Q: Which two sequences are in play? The target, a bacterial NIPSNAP domain-containing protein: MDLSAIVQDIHRLNHQLELFERKYGVMSYTFYESYISGEEPGNDAWVLDFEKWAGLYEVWRDRQQAYEDAVQHIREEQPSLSKVIQAVAA
And the starting binder, a 94-residue minibinder: MPTEEERREIERKRRQAERIIESLRRSGMPERKVRRREQILNYAFDALDIAYDLSPEAAQLLRRRAAGLIEALGDADPENREAFYELARWILER

Computed backbone of the complex, before any changes:
């Protein structure tokens, strides 16, 4: 079980996503819904930022799913948070 | 985190990319187009730096996206195509 590595991935990606959120004043999930729907950037200067932002968000989503899958697997065997924490420490 | 040897190799690749950019300037490419290509290359190297802080699985996802952007540069530039494809492969193999 590599839960701690997944948590670290999420935190490192959150830091990168936060830079874009502060720059553009919107949360990543709001940006991404517009991006995936095909909306063109309103300013040509944003094109590469939006590509980088979307790529980081997609990796973040992958890591979030991996976290949820790993926790669900542990919970099927151990239904308490204490046991999940103990399993990571083992 | 890259080793000292890996960091030196990354720096050599950055200089190689810079030489391609300088070559485009000397050939008379409009500066707007040169800056766009430079930005894409800088993004790819930034993505590589971030990938070194991630687990192997997450790192590879990010490297694939960066390599894809570099391949698109090669698709648009037949004269430098092989150099861009080589760089993209090198990024993906990190």
């Amino acid at each position: 079980m590599d839960l701690s590595a997944i948590v670290q991935d999420i935190h490192r990606l959150n830091h990168q996503l936060e830079l874009f959120e502060r720059k553009y004043g919107v949360m990543s999930y709001t940006f991404y819904e517009s991006y995936i729907s095909g909306e063109e950037p309103g300013n040509d200067a944003w094109v590469l930022d939006f590509e980088k932002w979307a790529g980081l968000y997609e990796v973040w989503r992958d890591r979030q799913q991996a976290y949820e899958d790993a926790v669900q697997h542990i919970r099927e065997e151990q239904p308490s948070l204490s046991k999940v924490i103990q399993a990571v420490a083992a | 985190m890259p080793t000292e040897e890996e960091r030196r190799e990354i720096e050599r690749k950055r200089r190689q990319a810079e030489r391609i950019i300088e070559s485009l300037r000397r050939s008379g490419m409009p500066e707007r187009k040169v800056r766009r290509r430079e930005q894409i290359l800088n993004y790819a190297f930034d993505a590589l730096d971030i990938a070194y802080d991630l687990s192997p699985e997450a790192a590879q996802l990010l490297r694939r996206r960066a390599a894809g952007l570099i391949e698109a540069l090669g698709d648009a530039d037949p004269e430098n195509r092989e150099a861009f494809y080589e760089l993209a492969r090198w990024i993906l193999e990190r």
Where do they meet?

A: The binder uses its second and third helices and the loop between them. Helix 2 lies along the target's Val47, Leu48 and Lys52, with the binder's Asp46 forming a salt bridge to Lys52. The loop sits by the target's Asp9 and Leu13. Helix 3 covers Leu56, Val59, Asp62 and Arg63, and the binder's Arg65 reaches Tyr35, Glu51 and Glu58. The site is therefore a greasy strip edged with charge. Every structure and every outcome discussed here is computed; none of it has been measured in a laboratory.

Q: The first candidate changes the loop: L54F. What happens?

A: It ranks better than the starting design, and the substitution is carried forward. Leu54 packs against the target's Asp9 and Leu13; Phe54 keeps both and adds Arg12. A likely reason is that the larger aromatic ring covers more of the surface here. Helix 2 shifts its contacts too: the binder's Arg36 now forms a salt bridge with the target's Glu40.

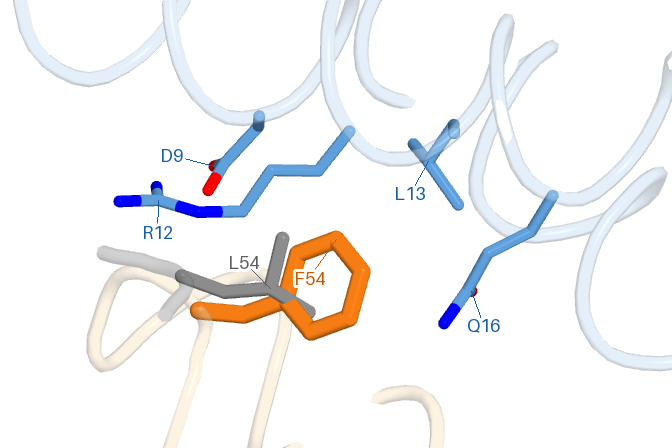
Close-up of L54F, with the old side chain gray, the new one orange, and the target's Asp9, Arg12, Leu13 and Gln16 blue. Dashes in these pictures mark polar contacts in a single prediction; the text follows the consensus of the predictions, so the two can differ.

Q: Next is helix 3, with R65H. Does histidine serve there?

A: No, this candidate ranks far lower than the running best, which stays as it was. Arg65 does several jobs at once: it hydrogen-bonds to the target's Tyr35 and to the backbone of Glu51, forms salt bridges with Glu51 and Glu58, and packs against Ala54 and Gly55. His65 keeps only the packing on Gly55. Histidine is shorter and mostly uncharged, so it probably cannot replace arginine between two acidic residues.

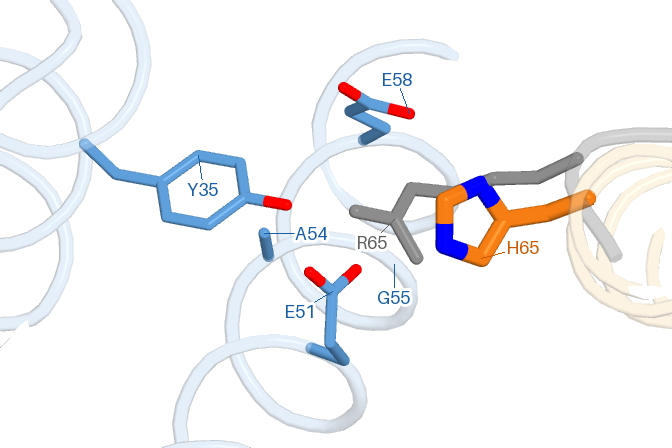
Close-up of R65H, with the target's Tyr35, Glu51, Ala54, Gly55 and Glu58.

Q: Three substitutions come together now: I40T and Y43H on helix 2, and R65V on helix 3. How does the set fare?

A: It is expected to be a much weaker binder, and the running best is kept. Ile40 packs on the target's Glu51, whereas Thr40 only grazes Leu48. Tyr43 packs on Glu51 and Lys52; His43 holds on to Lys52, moves to Leu48 and gains a hydrogen bond to Asp49. Val65 retains just the Gly55 contact. Valine has no charge to offer Glu51 and Glu58, which may explain part of the drop, but the three effects cannot be separated.

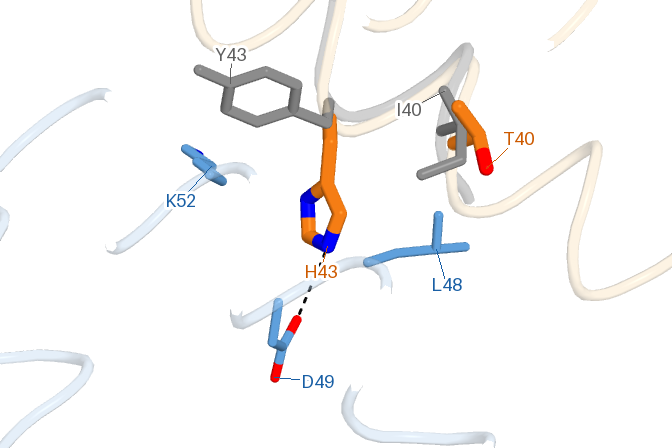
Close-up of Y43H and I40T near the target's Leu48, Asp49 and Lys52, with the old binder laid onto the new pose.

Q: Another triple: R36Y and Y43Q on helix 2, with L61F on helix 3?

A: This one also ranks far worse, so nothing is carried forward. In the running best, Arg36 forms a salt bridge with the target's Glu40 and packs on Val47, Tyr43 lies on Glu51 and Lys52, and Leu61 packs on Val59 and Asp62. The model offers no trustworthy placement for the new side chains, so their contacts cannot be read. Losing the aromatic ring at 43 may hurt, but nothing here shows which substitution does the damage.

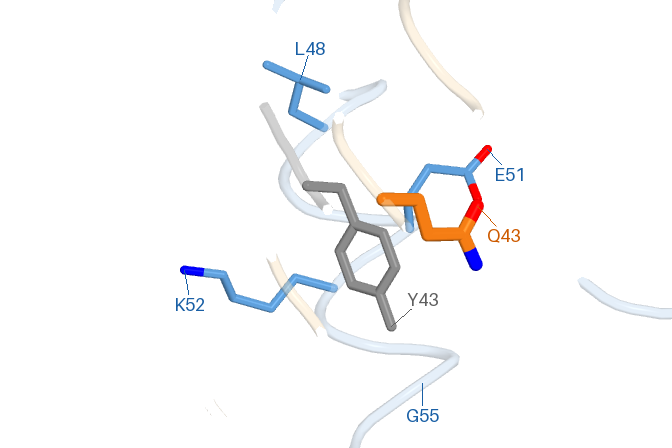
Close-up of Y43Q, with the target's Leu48, Glu51, Lys52 and Gly55.

Q: What if Leu61 on helix 3 is simply trimmed, as L61A?

A: The candidate ranks far below the running best, which is unchanged. Leu61 packs on the target's Val59 and Asp62; Ala61 still meets Val59 but loses Asp62. The smaller side chain probably leaves part of this greasy patch uncovered. Contacts on helix 2 slip as well, including the salt bridge between the binder's Arg36 and the target's Glu40.

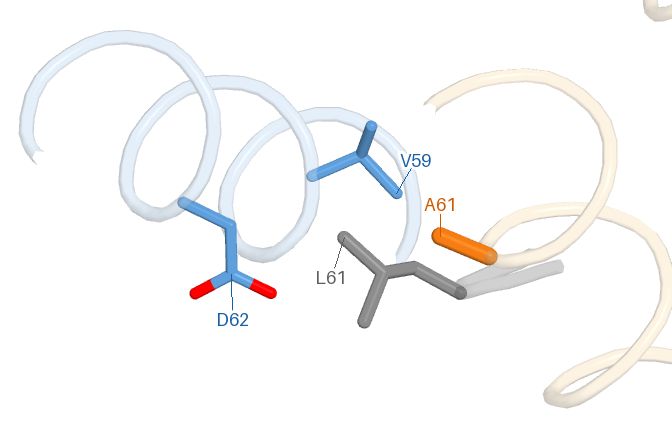
Close-up of L61A, with the target's Val59 and Asp62.

Q: R32E reverses a charge near the start of helix 2. Better or worse?

A: Worse, by a plain margin rather than a large one, and the running best stands. Arg32 forms a salt bridge with the target's Asp44. Glu32 puts a negative charge beside that same aspartate, so an attraction likely becomes a repulsion. Neighbors on helix 2 also lose contacts, among them the packing of the binder's Asp46 on Lys52.

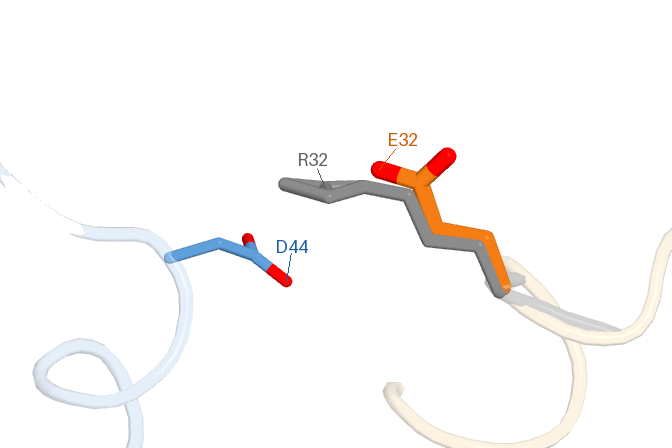
Close-up of R32E by the target's Asp44, with the old binder laid onto the new pose.

Q: The next candidate combines R36K on helix 2 with A58R and L69W on helix 3. What is predicted?

A: A much weaker binder, so the running best remains. Before the change, Arg36 bridges to the target's Glu40 and packs on Val47, Ala58 lies lightly against Asp9, Val59 and Arg63, and Leu69 just brushes Glu51. No reliable pose comes out for the new version. A long arginine in place of the small Ala58 could crowd the interface, though the set does not isolate that.

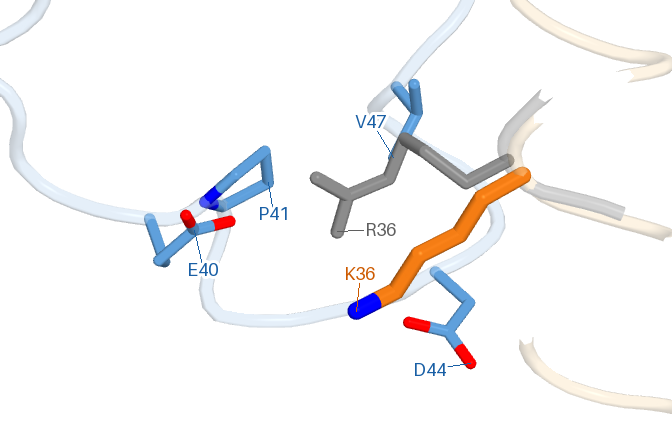
Close-up of R36K, with the target's Glu40, Pro41, Asp44 and Val47 and the variant laid onto the earlier design's pose.

Q: Then position 58 alone, with a milder change: A58N?

A: It still ranks far worse, and the running best is retained. Ala58 makes only light contact with the target's Asp9, Val59 and Arg63, yet replacing it is costly. The predicted pose is too uncertain to show where Asn58 goes. One plausible reading is that the helix sits close to the target here, leaving little room for a bulkier side chain.

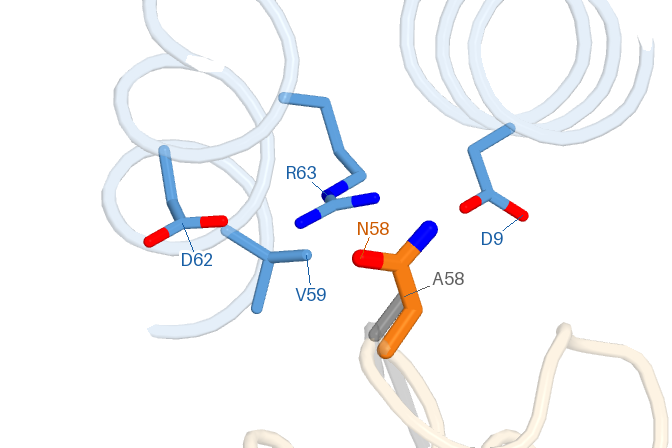
Close-up of A58N, with the target's Asp9, Val59, Asp62 and Arg63 and the variant laid onto the earlier design's pose.

Q: Next door on helix 3, E57M swaps a charged residue for a greasy one. What follows?

A: A large drop in rank, leaving the running best in place. Glu57 packs on the target's Arg63 and forms a salt bridge with it, while Met57 merely skims that arginine. Methionine carries no charge, so the loss of this pairing is the likeliest cause.

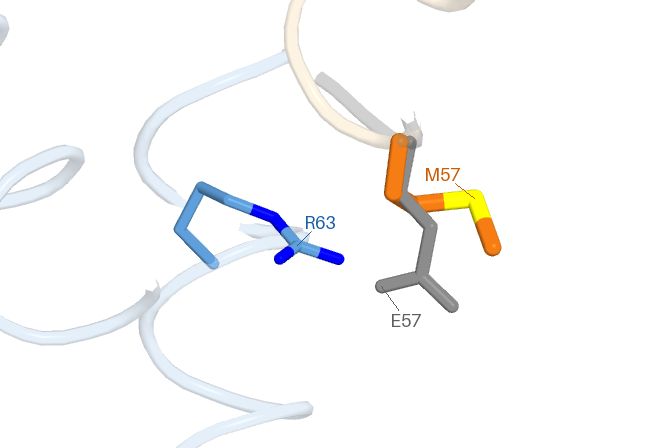
Close-up of E57M, with the target's Arg63.

Q: N42Q, on helix 2, is a small change: one polar side chain for a slightly longer one. Does it matter?

A: It does: the candidate ranks better and becomes the running best. Asn42 scarcely reaches the target's Leu48, but Gln42 packs on it. The extra length probably lets the side chain cover a residue that asparagine leaves mostly exposed.

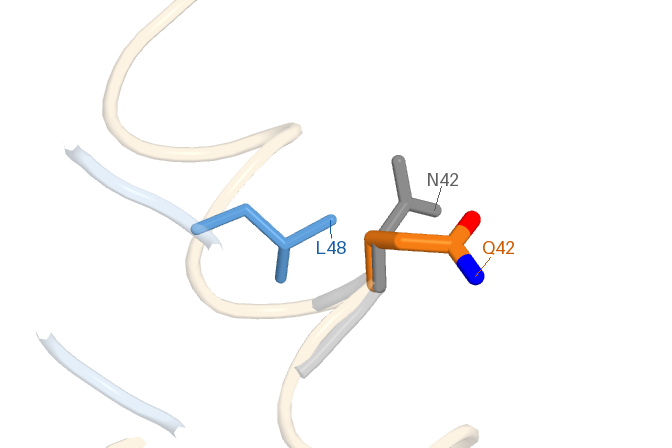
Close-up of N42Q, with the target's Leu48.

Q: I50L, near the end of helix 2, keeps the size and changes the shape. Any effect?

A: It ranks level with the running best and is not carried forward. Ile50 and Leu50 both touch the target's Leu56 only lightly. The two side chains are equally greasy and alike in bulk, which fits the flat result.

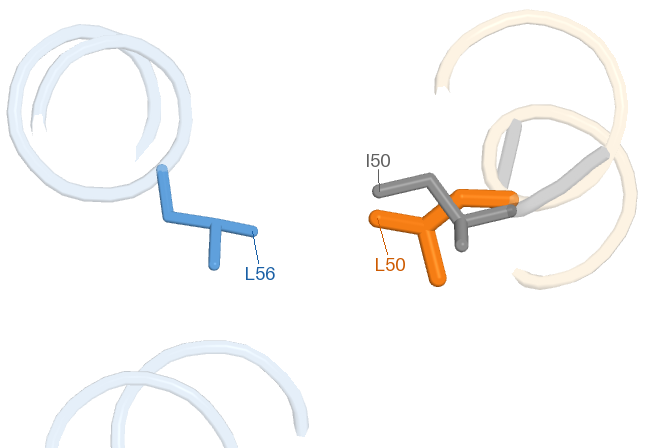
Close-up of I50L, with the target's Leu56.

Q: Now R35W on helix 2, with L62M and L69D on helix 3. Where does this set land?

A: About even with the running best, which stays. Arg35 has a salt bridge with the target's Asp44; Trp35 packs on Asp44 and Val47 instead, while the binder's Arg32 picks up a salt bridge to Asp44. Met62 packs on Val59 just as Leu62 does. Asp69 brings a negative charge near the target's Glu51, and the binder's Arg65 loses its hydrogen bond to that residue's backbone. Gains and losses may cancel, but the set cannot show how.

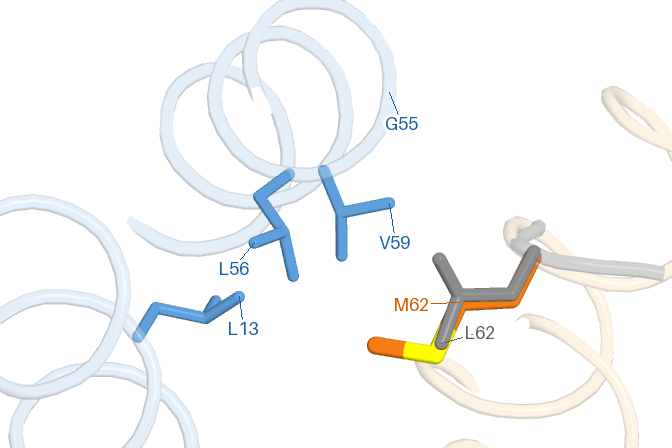
Close-up of L62M, with the target's Leu13, Gly55, Leu56 and Val59.

Q: Y43D puts a small acid in the middle of helix 2. What does that do?

A: It is expected to be a far weaker binder, and the running best holds. Tyr43 packs on the target's Glu51 and Lys52, whereas Asp43 makes only faint contact with Leu48 and Lys52. An aspartate is probably too small and too polar to replace the tyrosine's broad aromatic surface, even with a lysine close by. This substitution stands alone, so the fall belongs to position 43.

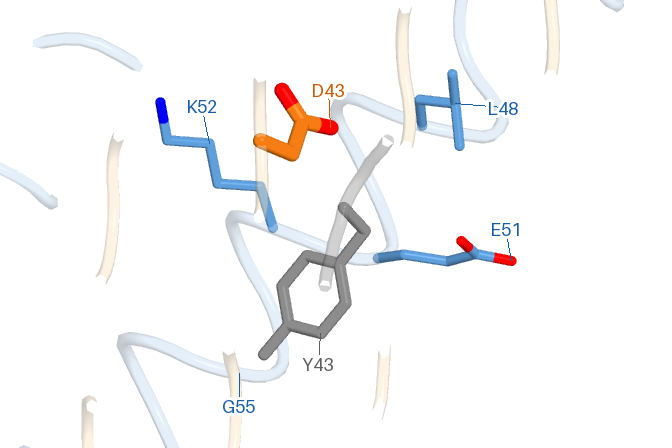
Close-up of Y43D, with the target's Leu48, Glu51, Lys52 and Gly55.

Q: Back to position 50, this time with an aromatic: I50Y?

A: There is no real change in rank, so the running best is kept. Tyr50 packs on the target's Lys52, where Ile50 just touches Leu56. In exchange, the binder's Asp46 loses both its packing and its salt bridge with Lys52. The new contact probably does no more than pay for the lost charge pair.

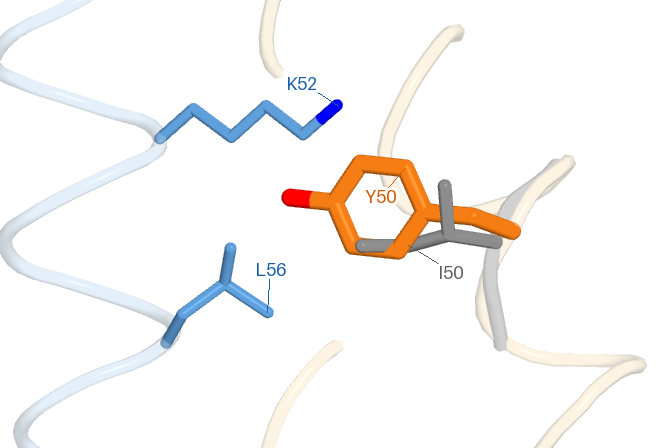
Close-up of I50Y, with the target's Lys52 and Leu56.

Q: I40K and Y43R on helix 2 are joined by F54W in the loop. How does this trio do?

A: It ranks far lower, and none of it is carried forward. The running best has Ile40 on the target's Glu51, Tyr43 on Glu51 and Lys52, and Phe54 on Asp9, Arg12 and Leu13. The new arrangement cannot be modelled with confidence. Arg43 would place a positive charge near Lys52, a possible source of repulsion, but the separate effects, including that of Trp54, stay unknown.

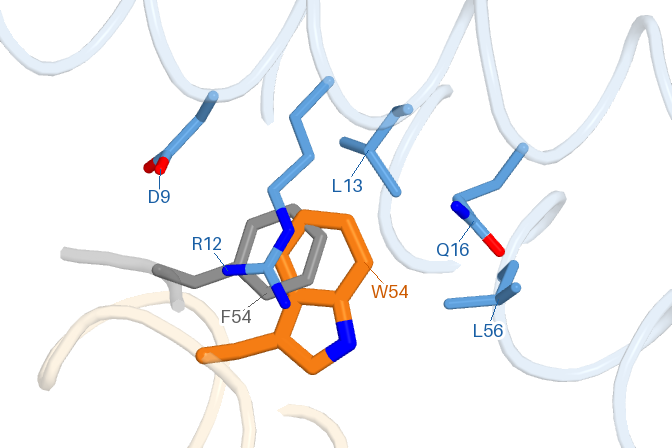
Close-up of F54W, with the target's Asp9, Arg12, Leu13, Gln16 and Leu56.

Q: What about E9R on helix 1, taken with R36Y and I50L on helix 2?

A: This candidate ranks better, and all three substitutions are carried forward. Residue 9 has no steady contact with the target before or after. Tyr36 gives up arginine's salt bridge to the target's Glu40 but still packs on Val47, and Leu50 brushes Leu56 as Ile50 did. Elsewhere, the binder's Arg32 gains a salt bridge with Asp44, and the side chain of Gln39 hydrogen-bonds to the backbone of Leu48. Those gains may help, but credit cannot be divided among the three. I50L alone made no difference in the previous running best.

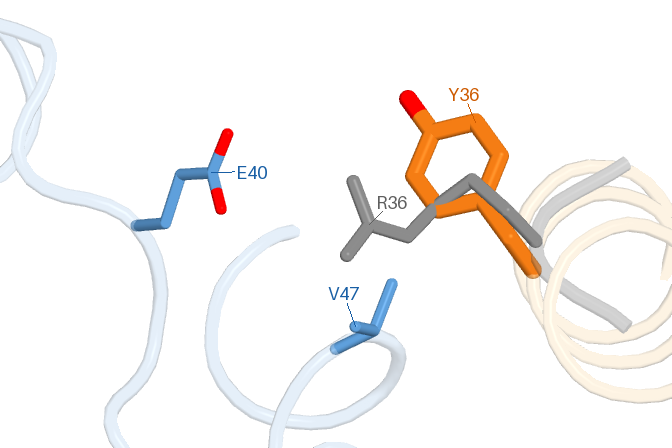
Close-up of R36Y, with the target's Glu40 and Val47.

Q: R64E flips a charge on helix 3. Does the target notice?

A: Apparently not: the rank barely moves, and the running best stays. Neither Arg64 nor Glu64 makes steady contact with the target, so the charge is probably too remote to matter much.

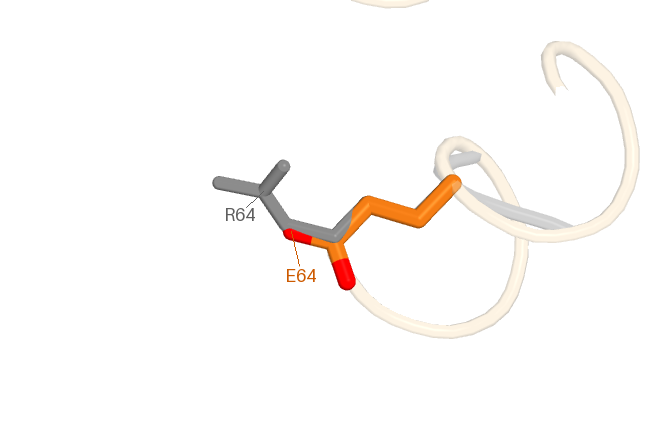
Close-up of R64E, where no target residue is close enough to be drawn.

Q: And L50K on helix 2, with E57D and R65V on helix 3?

A: This set ranks far worse, so the running best is unchanged. Lys50 packs on the target's Gln16 instead of touching Leu56. Asp57 skims Arg63, as Glu57 already does in this running best, where their salt bridge is no longer seen. Val65 keeps Gly55 but loses arginine's hydrogen bonds and its salt bridges to Glu51 and Glu58. That lost charge pairing is a likely contributor, though the three changes arrive together.

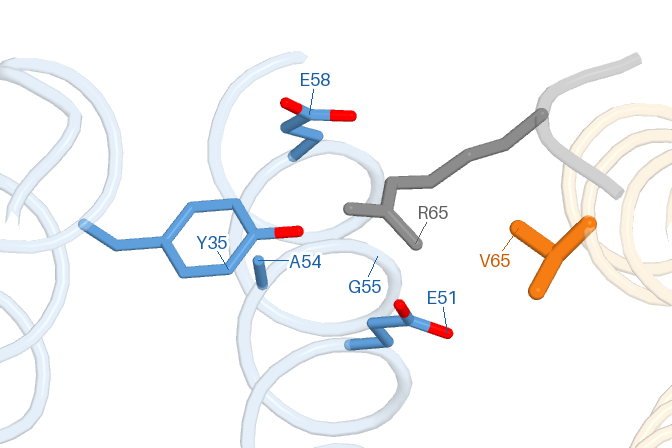
Close-up of R65V, with the target's Tyr35, Glu51, Ala54, Gly55 and Glu58.

Q: The last candidate reshapes the greasy face of helix 3: A58L, L61I and L62I. What is the verdict?

A: It is predicted to bind much more weakly, and the running best stands. Ala58 rests lightly by the target's Asp9, Val59 and Arg63, Leu61 packs on Val59 and Asp62, and Leu62 on Val59. The altered helix has no dependable pose. Leu58 is much bulkier than alanine and may crowd the contact, but the set leaves the shares of blame open.

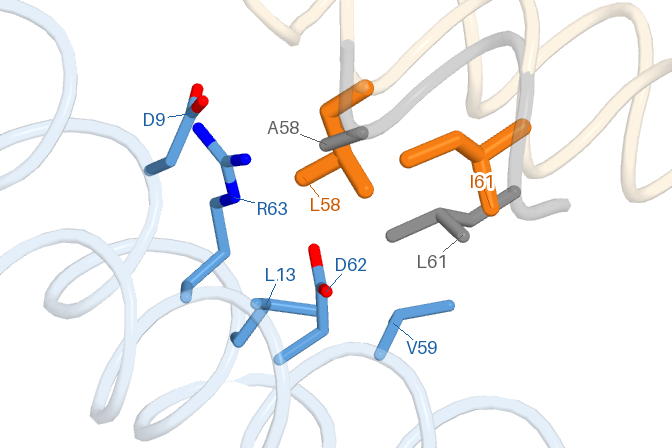
Close-up of A58L and L61I, with the target's Asp9, Leu13, Val59, Asp62 and Arg63.

Q: Which design finishes on top?

A: The one carrying L54F, N42Q, E9R, R36Y and I50L. It ranks far better than the starting design, and its interface is modelled with confidence. Its sequence: MPTEEERRRIERKRRQAERIIESLRRSGMPERKVRYREQILQYAFDALDLAYDFSPEAAQLLRRRAAGLIEALGDADPENREAFYELARWILER

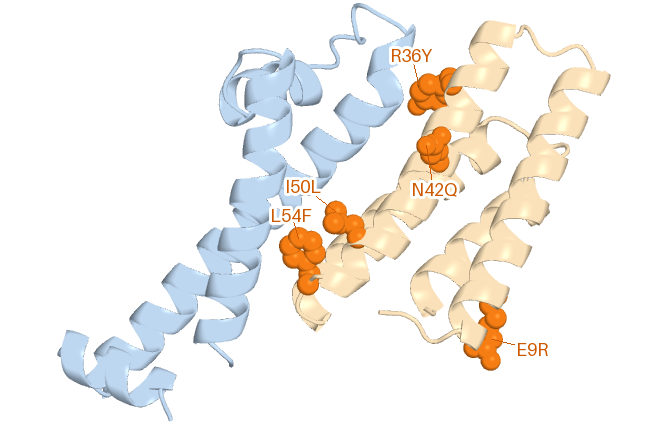
The whole final complex, with the target pale blue, the binder pale orange, and the side chains that differ from the start shown as orange spheres.

Q: So what does this target want from a binder?

A: The predictions favor a greasy core with charges matched around it. On helix 3, position 65 wants arginine, set between the target's Glu51 and Glu58: histidine alone costs a great deal, and valine appears only in sets that fall. Position 61 wants leucine's bulk, since alanine is much worse; phenylalanine and isoleucine were tried only in failing sets. Position 58 favors small alanine, as asparagine alone is costly. At 57, glutamate is much preferred to methionine, although its salt bridge with Arg63 comes and goes.

On helix 2, position 43 favors tyrosine over Glu51 and Lys52; aspartate alone is far worse, and histidine, glutamine and arginine appear only in losing groups. Position 32 wants a positive charge facing Asp44, and position 42 a side chain long enough to cover Leu48, as glutamine does. Tyrosine at 36 belongs to one set that rises and one that falls, so its own value is unsettled.

In the loop, phenylalanine at 54 is favored over leucine, against Asp9, Arg12 and Leu13; tryptophan has no test of its own. Position 50 accepts isoleucine, leucine or tyrosine about equally, and 64 tolerates either charge.

What to avoid, then, is a negative charge facing Asp44, extra bulk at 58, and trading away Arg65 or Tyr43. Asp46, which pairs with Lys52, and Ser55, which hydrogen-bonds to Asp9, were never varied, so keeping them is sensible but untested.